# Side Chains at the Interface: A Minibinder and a Carboxypeptidase-Like Protein

The target is a carboxypeptidase-like protein from Marinilabiliaceae: MKTFVLSIALVTFSFINTFAGTENPGEPAAVNTCISGIIIDQNTGEALTGVEVKLNGSETKTYTDFDGKFVFNQVKPGKYSVEANIISYQPIVRSVSVNPNELHALNLQLNNVGEE

The binder is a 75-residue minibinder, and the starting design reads: SPLPDNFDLSGDPDTLAAQRRFERRANRRIRRLRRLMRRNPDDPEVRARAQDQIDLLRAMLELLREKVAEAEAAQ

The target offers a mixed surface. Phe66 and Tyr63 provide aromatic rings, Ile86 and Ile87 a greasy patch, and Glu46, Asp65 and Asp67 negative charge. The binder meets it with an N-terminal loop and two helices. In the starting design, the binder's Pro4 and Phe7 pack on Tyr63, while Asp12, Pro13, Phe22, Met60 and Leu64 gather around Phe66. Leu36, Arg49 and Gln53 cover the isoleucines, and Arg28 pairs with Glu46.

Nothing here is measured in a laboratory: the structures are computed, and each effect is called from a prediction model's own scoring of the interface. Each design below changes the working design, meaning the best one so far.

## 1. Leu36 to Phe

The substitution is Leu36 to Phe, on helix 1. Judged against the working design, this variant's predicted hold on the target is about the same, neither firmer nor looser, so Leu36 stays. Leucine packs on the target's Ile87; phenylalanine packs on Ile87 and Ser88. The pose shifts, however, and the binder's Arg49 loses its hydrogen bond to Asn85. The wider reach of the ring may simply be offset by that loss.

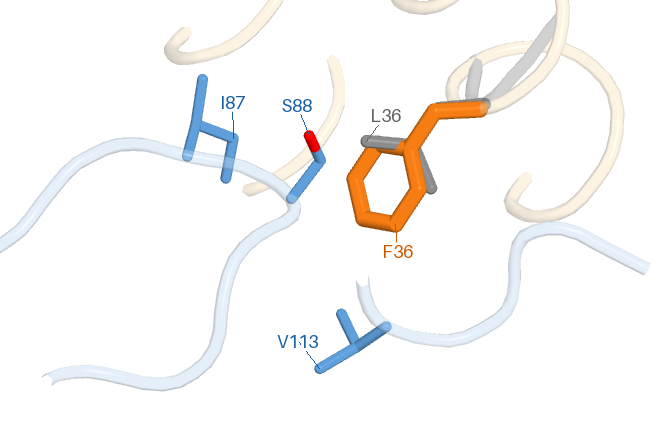
Leu36 to Phe near the target's Ile87, Ser88 and Val113 (blue), with the old side chain in gray and the new one in orange. Each close-up shows one of several predicted models, with close polar atoms joined by dashes; the text follows the consensus of the predictions, so the two can differ.

## 2. Ala50 to Trp

The substitution is Ala50 to Trp, on helix 2. Within the binder, this change is predicted to decrease affinity for the target by a large margin, and Ala50 stays. The alanine only grazes the target's Ile87. With tryptophan, the model settles on no trustworthy arrangement, so there are no new contacts to interpret. A plausible inference is that so large a side chain does not fit where a very small one sat.

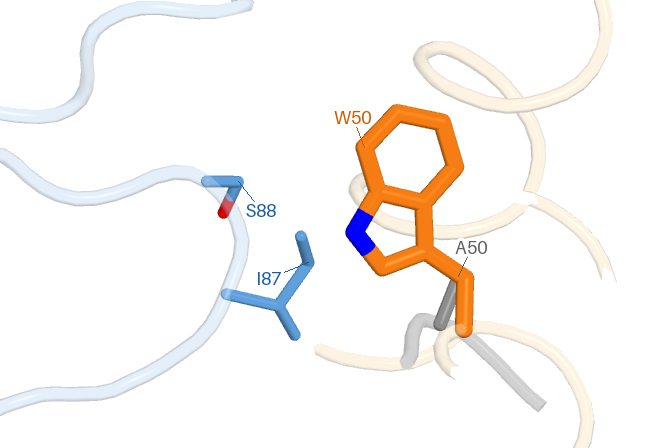
Ala50 to Trp, shown near the target's Ile87 and Ser88.

## 3. Phe22 to Tyr

The substitution is Phe22 to Tyr, on helix 1. Due to it, the modelled interaction is strongly reinforced, and Tyr22 enters the working design. Phenylalanine packs on the target's Thr49 and Phe66. Tyrosine keeps Phe66, gives up Thr49, and both packs on and hydrogen-bonds to Asp67. Nearby, the binder's Leu9 and Leu61 now pack on Phe66, while Asp12 and Pro13 let go of it. The likely reason is that tyrosine keeps an aromatic ring for Phe66 and adds a polar group for Asp67.

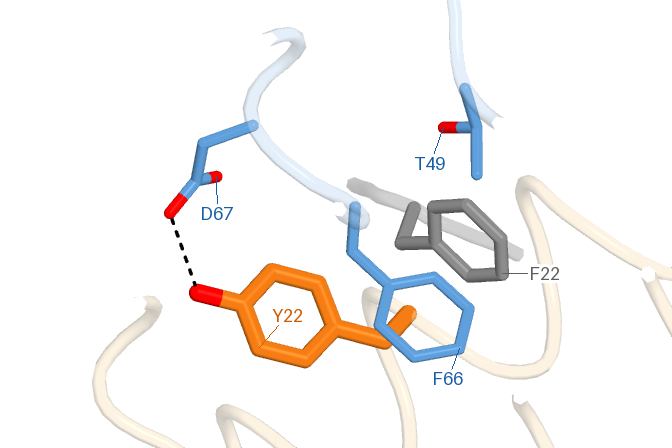
Phe22 to Tyr beside the target's Thr49, Phe66 and Asp67.

## 4. Arg49 to Thr and Met60 to Phe

Two substitutions on helix 2 come together: Arg49 to Thr and Met60 to Phe. Judged against the working design, the double variant's predicted hold on the target is looser, and neither change is kept. The binder's new Thr49 still packs on the target's Ile87 but loses arginine's hydrogen bond to Asn85. Phe60 still packs on the target's Thr49 and Phe66, trading Asp65 for Gly50. The lost hydrogen bond may contribute, but the two effects cannot be separated.

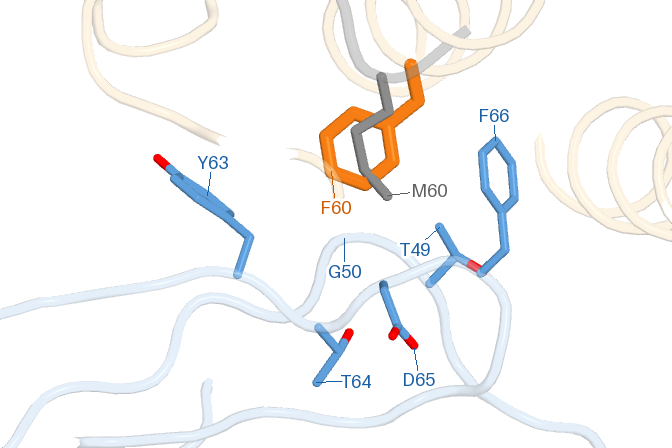
Met60 to Phe among the target's Thr49, Gly50, Tyr63, Thr64, Asp65 and Phe66.

## 5. Arg25 to Val and Gln53 to Val

The substitutions are Arg25 to Val on helix 1 and Gln53 to Val on helix 2. Within the binder, the pair is predicted to leave affinity for the target roughly unaltered, and neither is adopted. That is surprising. Arg25 hydrogen-bonds to the backbone of the target's Phe66 and forms a salt bridge with Asp67; valine only brushes Thr49 and Phe66. Gln53 loses its hydrogen bond to the backbone of Gly50 and its packing on Ile87, keeping Ile86. The binder's Phe7 and Ser10 gain contacts with Asp65 and Lys69, but the contacts do not clearly explain the even result.

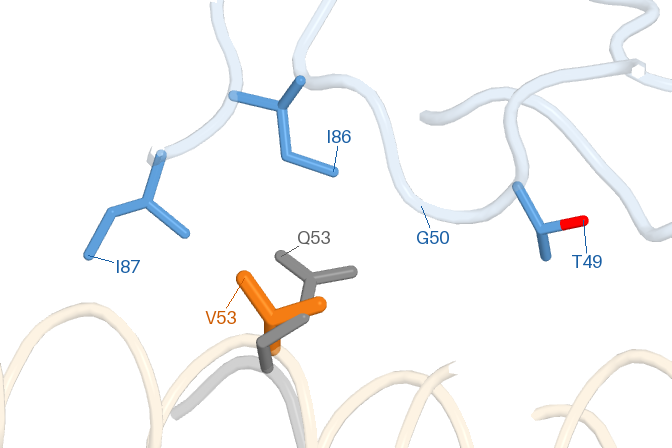
Gln53 to Val near the target's Thr49, Gly50, Ile86 and Ile87.

## 6. Arg29 to Gln and Leu64 to His

The substitutions are Arg29 to Gln on helix 1 and Leu64 to His on helix 2. Due to this pair, the modelled interaction is reinforced, and both enter the working design. Arg29 lies only lightly against the target's Ala47, Leu48, Thr49 and Ile86. Gln29 instead hydrogen-bonds to Thr49, through both its backbone and its side chain. His64 packs on Phe66 just as leucine did. The binder's Leu9 and Asp12 also move against Asp65, although Arg49 loses Asn85. Glutamine's new polar contacts are a reasonable explanation, but the pair shares the credit.

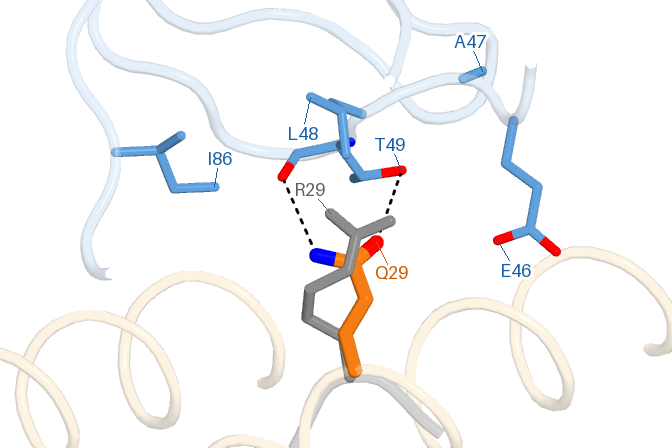
Arg29 to Gln near the target's Glu46, Ala47, Leu48, Thr49 and Ile86.

## 7. Gln53 to Asn and Leu56 to Tyr

Two helix 2 substitutions are made: Gln53 to Asn and Leu56 to Tyr. Judged against the working design, this variant's predicted hold on the target is far looser, and both are dropped. Asn53 still packs on the target's Ile86 and Ile87 but loses the hydrogen bond to Gly50's backbone, perhaps because its side chain is shorter. Tyr56 gains a hydrogen bond to Tyr63 and keeps packing there, but leaves Gly50. Which change does more harm is unresolved.

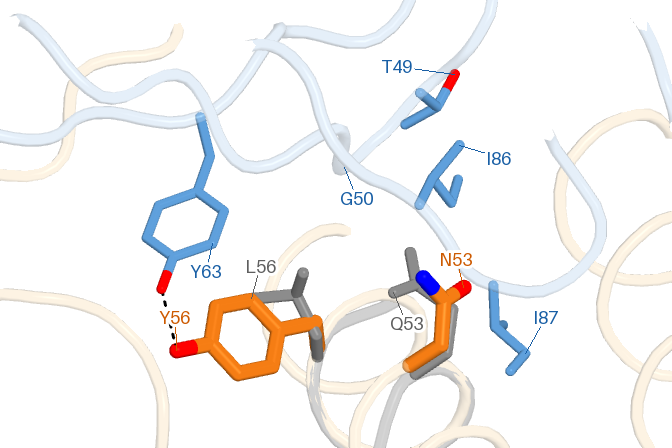
Gln53 to Asn and Leu56 to Tyr near the target's Thr49, Gly50, Tyr63, Ile86 and Ile87.

## 8. Arg28 to Tyr

The substitution is Arg28 to Tyr, on helix 1. Within the binder, this change is predicted to leave affinity for the target about the same, and Arg28 remains. In the working design, the arginine only skims the target's Glu46, without the salt bridge seen at the start. Tyr28 makes no lasting contact, while the binder's Arg32 comes to rest on Glu115. With so little contact to lose at this point, a small effect is unsurprising.

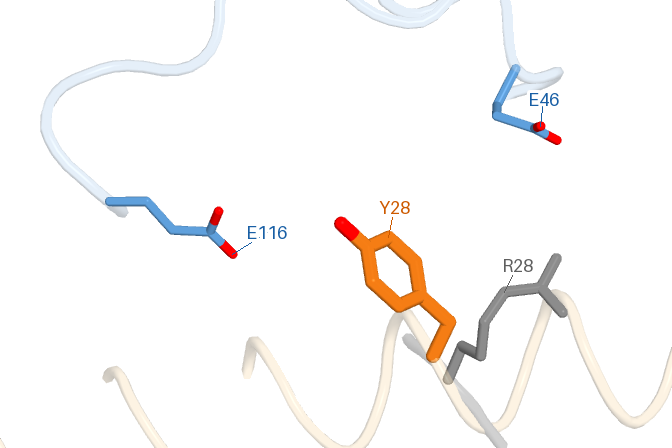
Arg28 to Tyr near the target's Glu46 and Glu116.

## 9. Tyr22 to Lys

The substitution is Tyr22 to Lys, on helix 1. Due to it, the modelled interaction is undermined, and Tyr22 stays. Lysine still packs on the target's Phe66 but loses both the packing on Asp67 and the hydrogen bond to it. The binder's Leu9 and Asp12 also come away from Asp65, while Arg25 gains Ala47 and Ala26 gains Phe66. A positive charge might seem well suited to Asp67, yet no such contact forms, and the aromatic ring is gone.

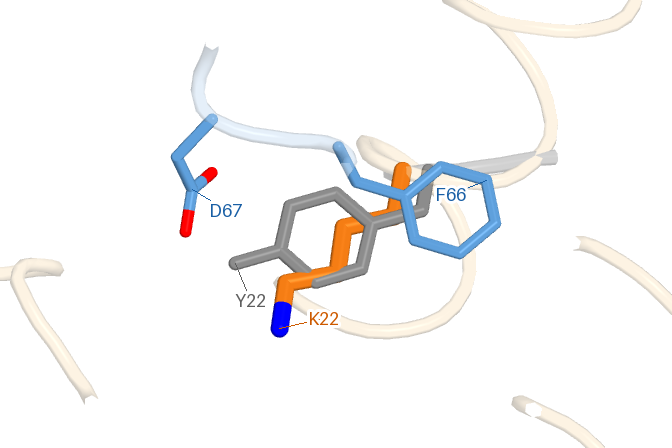
Tyr22 to Lys beside the target's Phe66 and Asp67.

## 10. Pro13 to Asn

The substitution is Pro13 to Asn, in the N-terminal loop. Judged against the working design, this variant's predicted hold on the target is neither firmer nor looser to any real degree, and Pro13 is retained. Proline just grazes the target's Asp67, and asparagine makes no stable contact at all. Elsewhere, the binder's Gln29 packs on Leu48 and Thr49. The position seems to sit at the margin of the interface, where either residue serves.

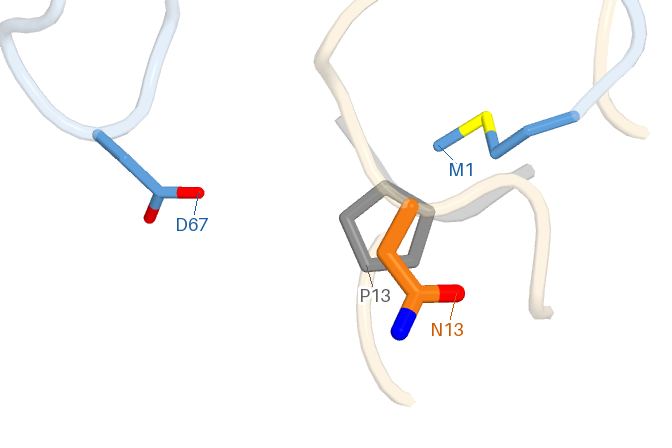
Pro13 to Asn near the target's Met1 and Asp67.

## 11. Val46 to Ala and Leu56 to Tyr

Two helix 2 substitutions are made: Val46 to Ala and Leu56 to Tyr. Within the binder, the pair is predicted to decrease affinity for the target by a large margin, and both are set aside. The contacts hardly show why. Valine and alanine alike graze the target's Ile87, and Tyr56 packs on Gly50 and Tyr63 as leucine did. The binder's Arg25 even gains Ala47. Leu56 to Tyr now appears in two sharp predicted losses, each time with a different partner, which casts suspicion on it without proving the point.

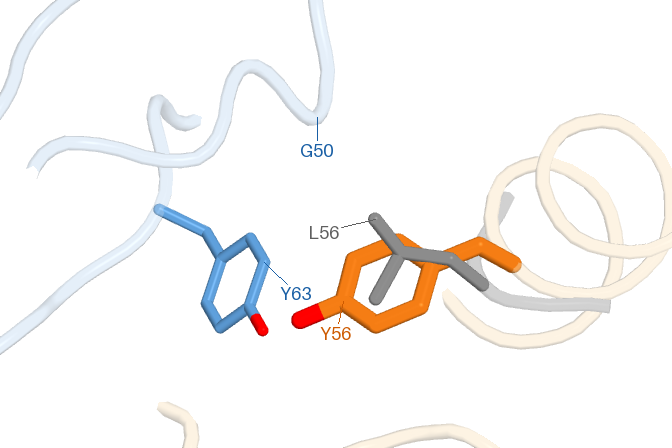
Leu56 to Tyr near the target's Gly50 and Tyr63.

## 12. Tyr22 to Leu

The substitution is Tyr22 to Leu, on helix 1. Due to it, the modelled interaction is badly undermined, and Tyr22 stays again. Leucine packs on the target's Phe66 but loses all contact with Asp67. The binder's Asp12 also loses its packing on Asp65 and its hydrogen bond to Phe66's backbone. Leucine is greasy enough for Phe66, but it has neither an aromatic ring nor a polar group to offer Asp67.

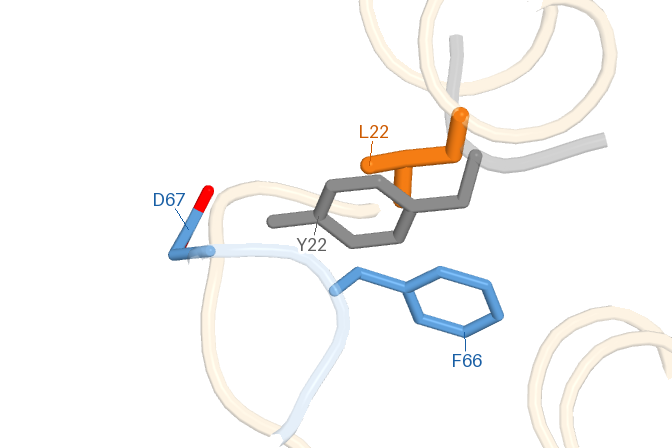
Tyr22 to Leu beside the target's Phe66 and Asp67.

## 13. Asp12 to Tyr

The substitution is Asp12 to Tyr, in the N-terminal loop. Judged against the working design, this variant's predicted hold on the target is looser, and Asp12 is kept. The aspartate sits awkwardly close to two like charges, Asp65 and Asp67, yet it packs on Asp65 and Phe66 and hydrogen-bonds to Phe66's backbone. Tyrosine keeps the packing and hydrogen-bonds to Asp65 instead. Meanwhile, the binder's Phe7 loses Tyr63, Leu9 loses Asp65, and Tyr22 no longer packs on Asp67. Tyrosine's bulk may be disturbing these neighbors.

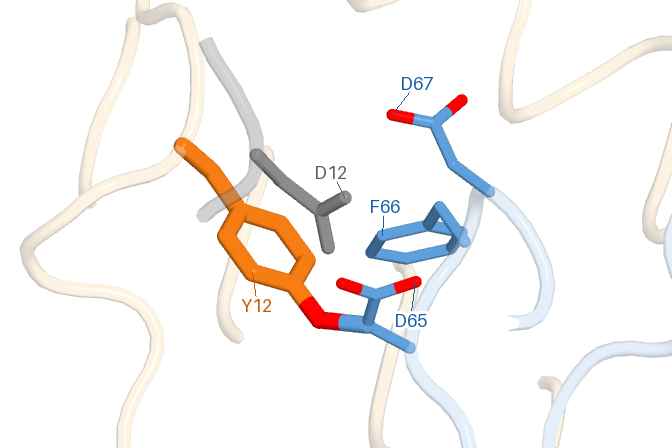
Asp12 to Tyr near the target's Asp65, Phe66 and Asp67.

## 14. Leu36 to Tyr

The substitution is Leu36 to Tyr, on helix 1. Within the binder, this change is predicted to increase affinity for the target, and Tyr36 enters the working design. Leucine packs on the target's Ile87 alone; tyrosine packs on Ile87, Ser88 and Val113. The binder's Arg25 also gains Ala47, and Gln29 gains Leu48 and Thr49. The larger side chain probably helps by covering more surface. Phenylalanine, tried here earlier in a different working design, did not reach Val113.

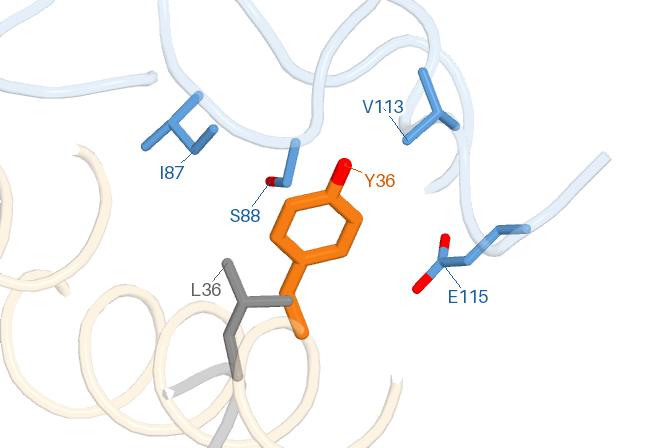
Leu36 to Tyr near the target's Ile87, Ser88, Val113 and Glu115.

## 15. Leu9 to Ala

The substitution is Leu9 to Ala, in the N-terminal loop. Due to it, the modelled interaction is undermined, and Leu9 stays. Leucine packs on the target's Asp65 and Phe66, whereas alanine keeps no steady contact, presumably because it is too small. The binder's Asp12 also loses its packing on Asp65 and its hydrogen bond to Phe66's backbone.

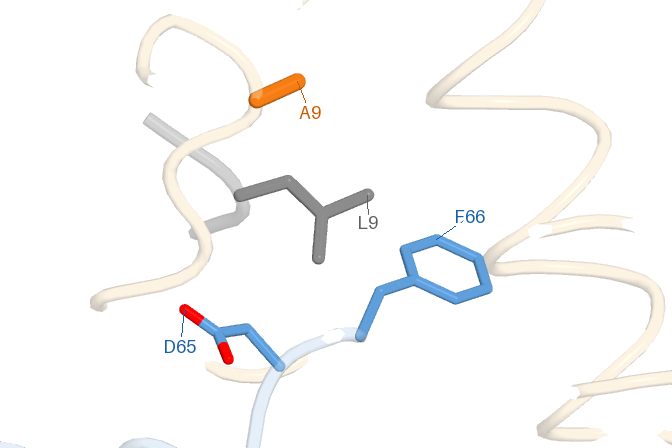
Leu9 to Ala near the target's Asp65 and Phe66.

## 16. Asp12 to Tyr, with Tyr36 in place

The substitution is again Asp12 to Tyr, now in the working design that carries Tyr36. Judged against that design, the variant's predicted hold on the target is looser, and Asp12 stays. Tyr12 packs on the target's Asp65 and Phe66, this time without a hydrogen bond to Asp65. The binder's Phe7 again loses Tyr63, Leu9 again loses Asp65, and Tyr22 loses its hydrogen bond to Asp67. Disturbance by a bulkier side chain remains a fair inference.

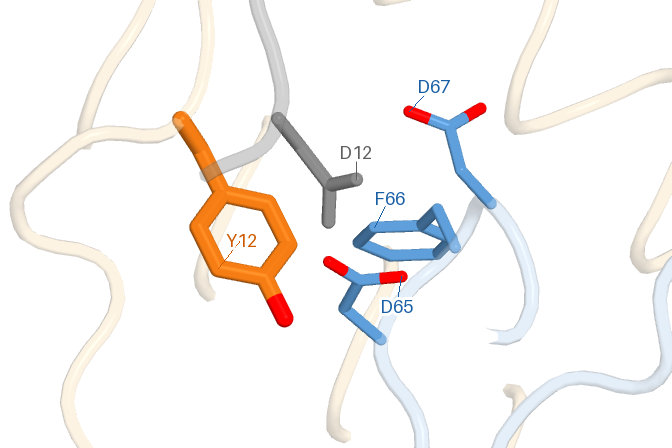
Asp12 to Tyr in the later working design, near the target's Asp65, Phe66 and Asp67.

## 17. Tyr22 to His and Gln53 to Arg

The substitutions are Tyr22 to His on helix 1 and Gln53 to Arg on helix 2. Within the binder, the pair is predicted to decrease affinity for the target, and neither is kept. His22 packs on the target's Phe66 but loses Asp67 entirely. Arg53 keeps Ile86 and Ile87 and hydrogen-bonds to the backbones of Thr49 and Gly50, one more than glutamine manages. The binder's Gln29 gains a hydrogen bond to Ala47's backbone, but Asp12 loses its hold on Asp65 and Phe66. The loss of Asp67 is the likelier culprit, though the pair is not separated.

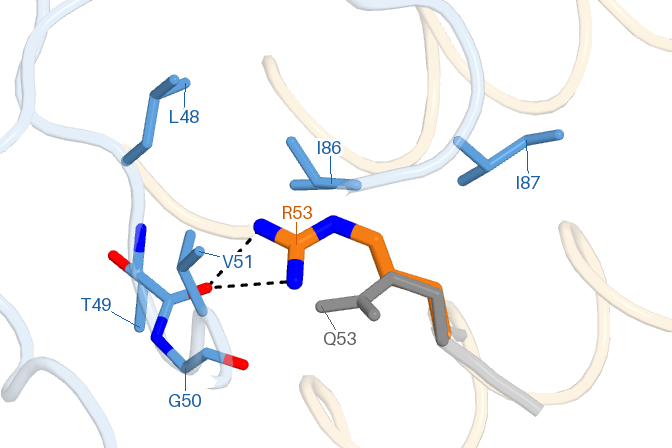
Gln53 to Arg near the target's Leu48, Thr49, Gly50, Val51, Ile86 and Ile87.

## 18. Leu9 to Gln

The substitution is Leu9 to Gln, in the N-terminal loop. Due to it, the modelled interaction is undermined, and Leu9 stays. Glutamine merely brushes the target's Asp65 and Phe66, where leucine packs on both. As with alanine, the binder's Asp12 loses its packing on Asp65 and its hydrogen bond to Phe66's backbone. Glutamine is not small, so its polarity is the likelier reason it suits the site beside Phe66 less well.

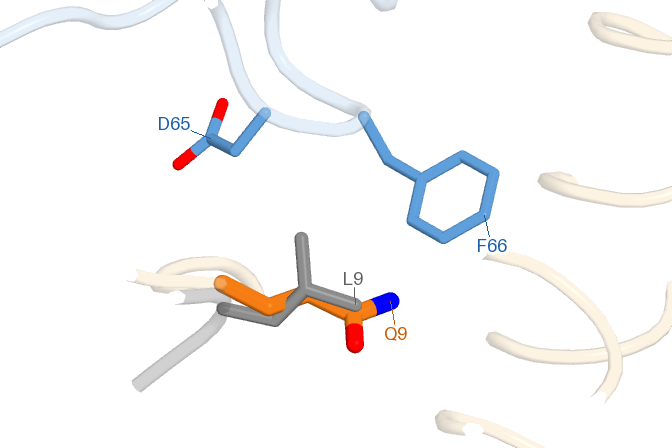
Leu9 to Gln near the target's Asp65 and Phe66.

## 19. Asp12 to Ile

The substitution is Asp12 to Ile, in the N-terminal loop. Judged against the working design, this variant's predicted hold on the target is about as firm as before, and Asp12 is retained. Isoleucine packs on the target's Asp65 but loses Phe66, including the hydrogen bond to its backbone. The binder's Met60 also leaves Gly50. Removing a negative charge from beside Asp65 and Asp67 may roughly pay for those losses.

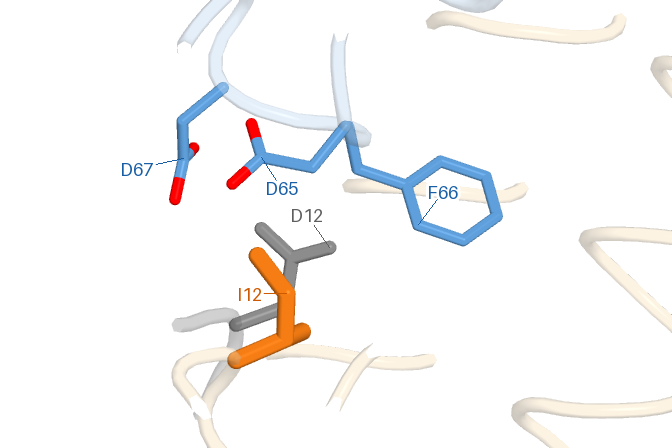
Asp12 to Ile near the target's Asp65, Phe66 and Asp67.

## The final design

The best design is the one carrying Tyr22, Gln29, Tyr36 and His64. It is predicted to bind far better than the starting design, with a confidently modelled interface: SPLPDNFDLSGDPDTLAAQRRYERRANRQIRRLRRYMRRNPDDPEVRARAQDQIDLLRAMLELHREKVAEAEAAQ

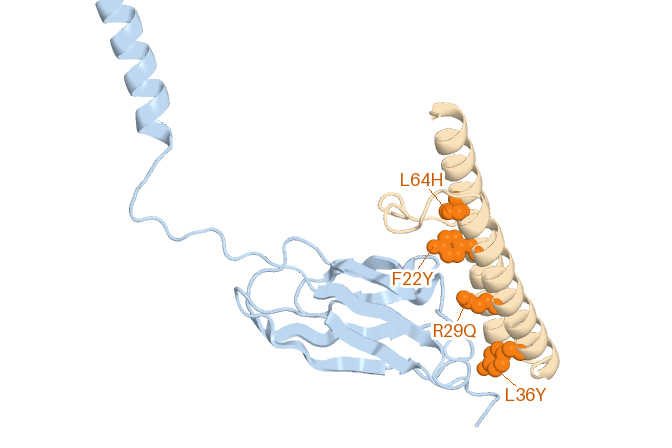
The whole final complex, with the target in pale blue, the binder in pale orange, and the side chains that differ from the start as orange spheres.

## What this target wants from a binder

The predictions favor tyrosine at binder position 22, where a ring meets the target's Phe66 and a polar group meets Asp67. Phenylalanine, lysine and leucine all fare worse there, as does histidine, though that was tested only alongside another change.

Position 9 favors a side chain that is both greasy and large enough to reach Asp65 and Phe66; alanine and glutamine each weaken the predicted hold. Position 36 favors tyrosine, which spreads over Ile87, Ser88 and Val113, while phenylalanine brought no gain in an earlier design. At position 12, tyrosine is best avoided, whereas aspartate and isoleucine come out about even.

Other lessons are less certain. Glutamine at 29 suits the polar features of Thr49, but it arrived together with histidine at 64. Leucine at 56 looks worth keeping against Gly50 and Tyr63, since tyrosine appeared in two severe losses, always with a partner. Changes at 49, 53 and 60 were tested only in pairs, so their separate worth remains open. Tryptophan at 50 is to be avoided, while positions 13 and 28 tolerated the single change tried at each.

Overall, the predictions favor matching Phe66 with greasy or aromatic side chains, giving Asp67 a hydrogen-bonding partner, and covering the Ile87 patch broadly. An added contact is not a gain in itself: several designs gained one and were still predicted to bind less well.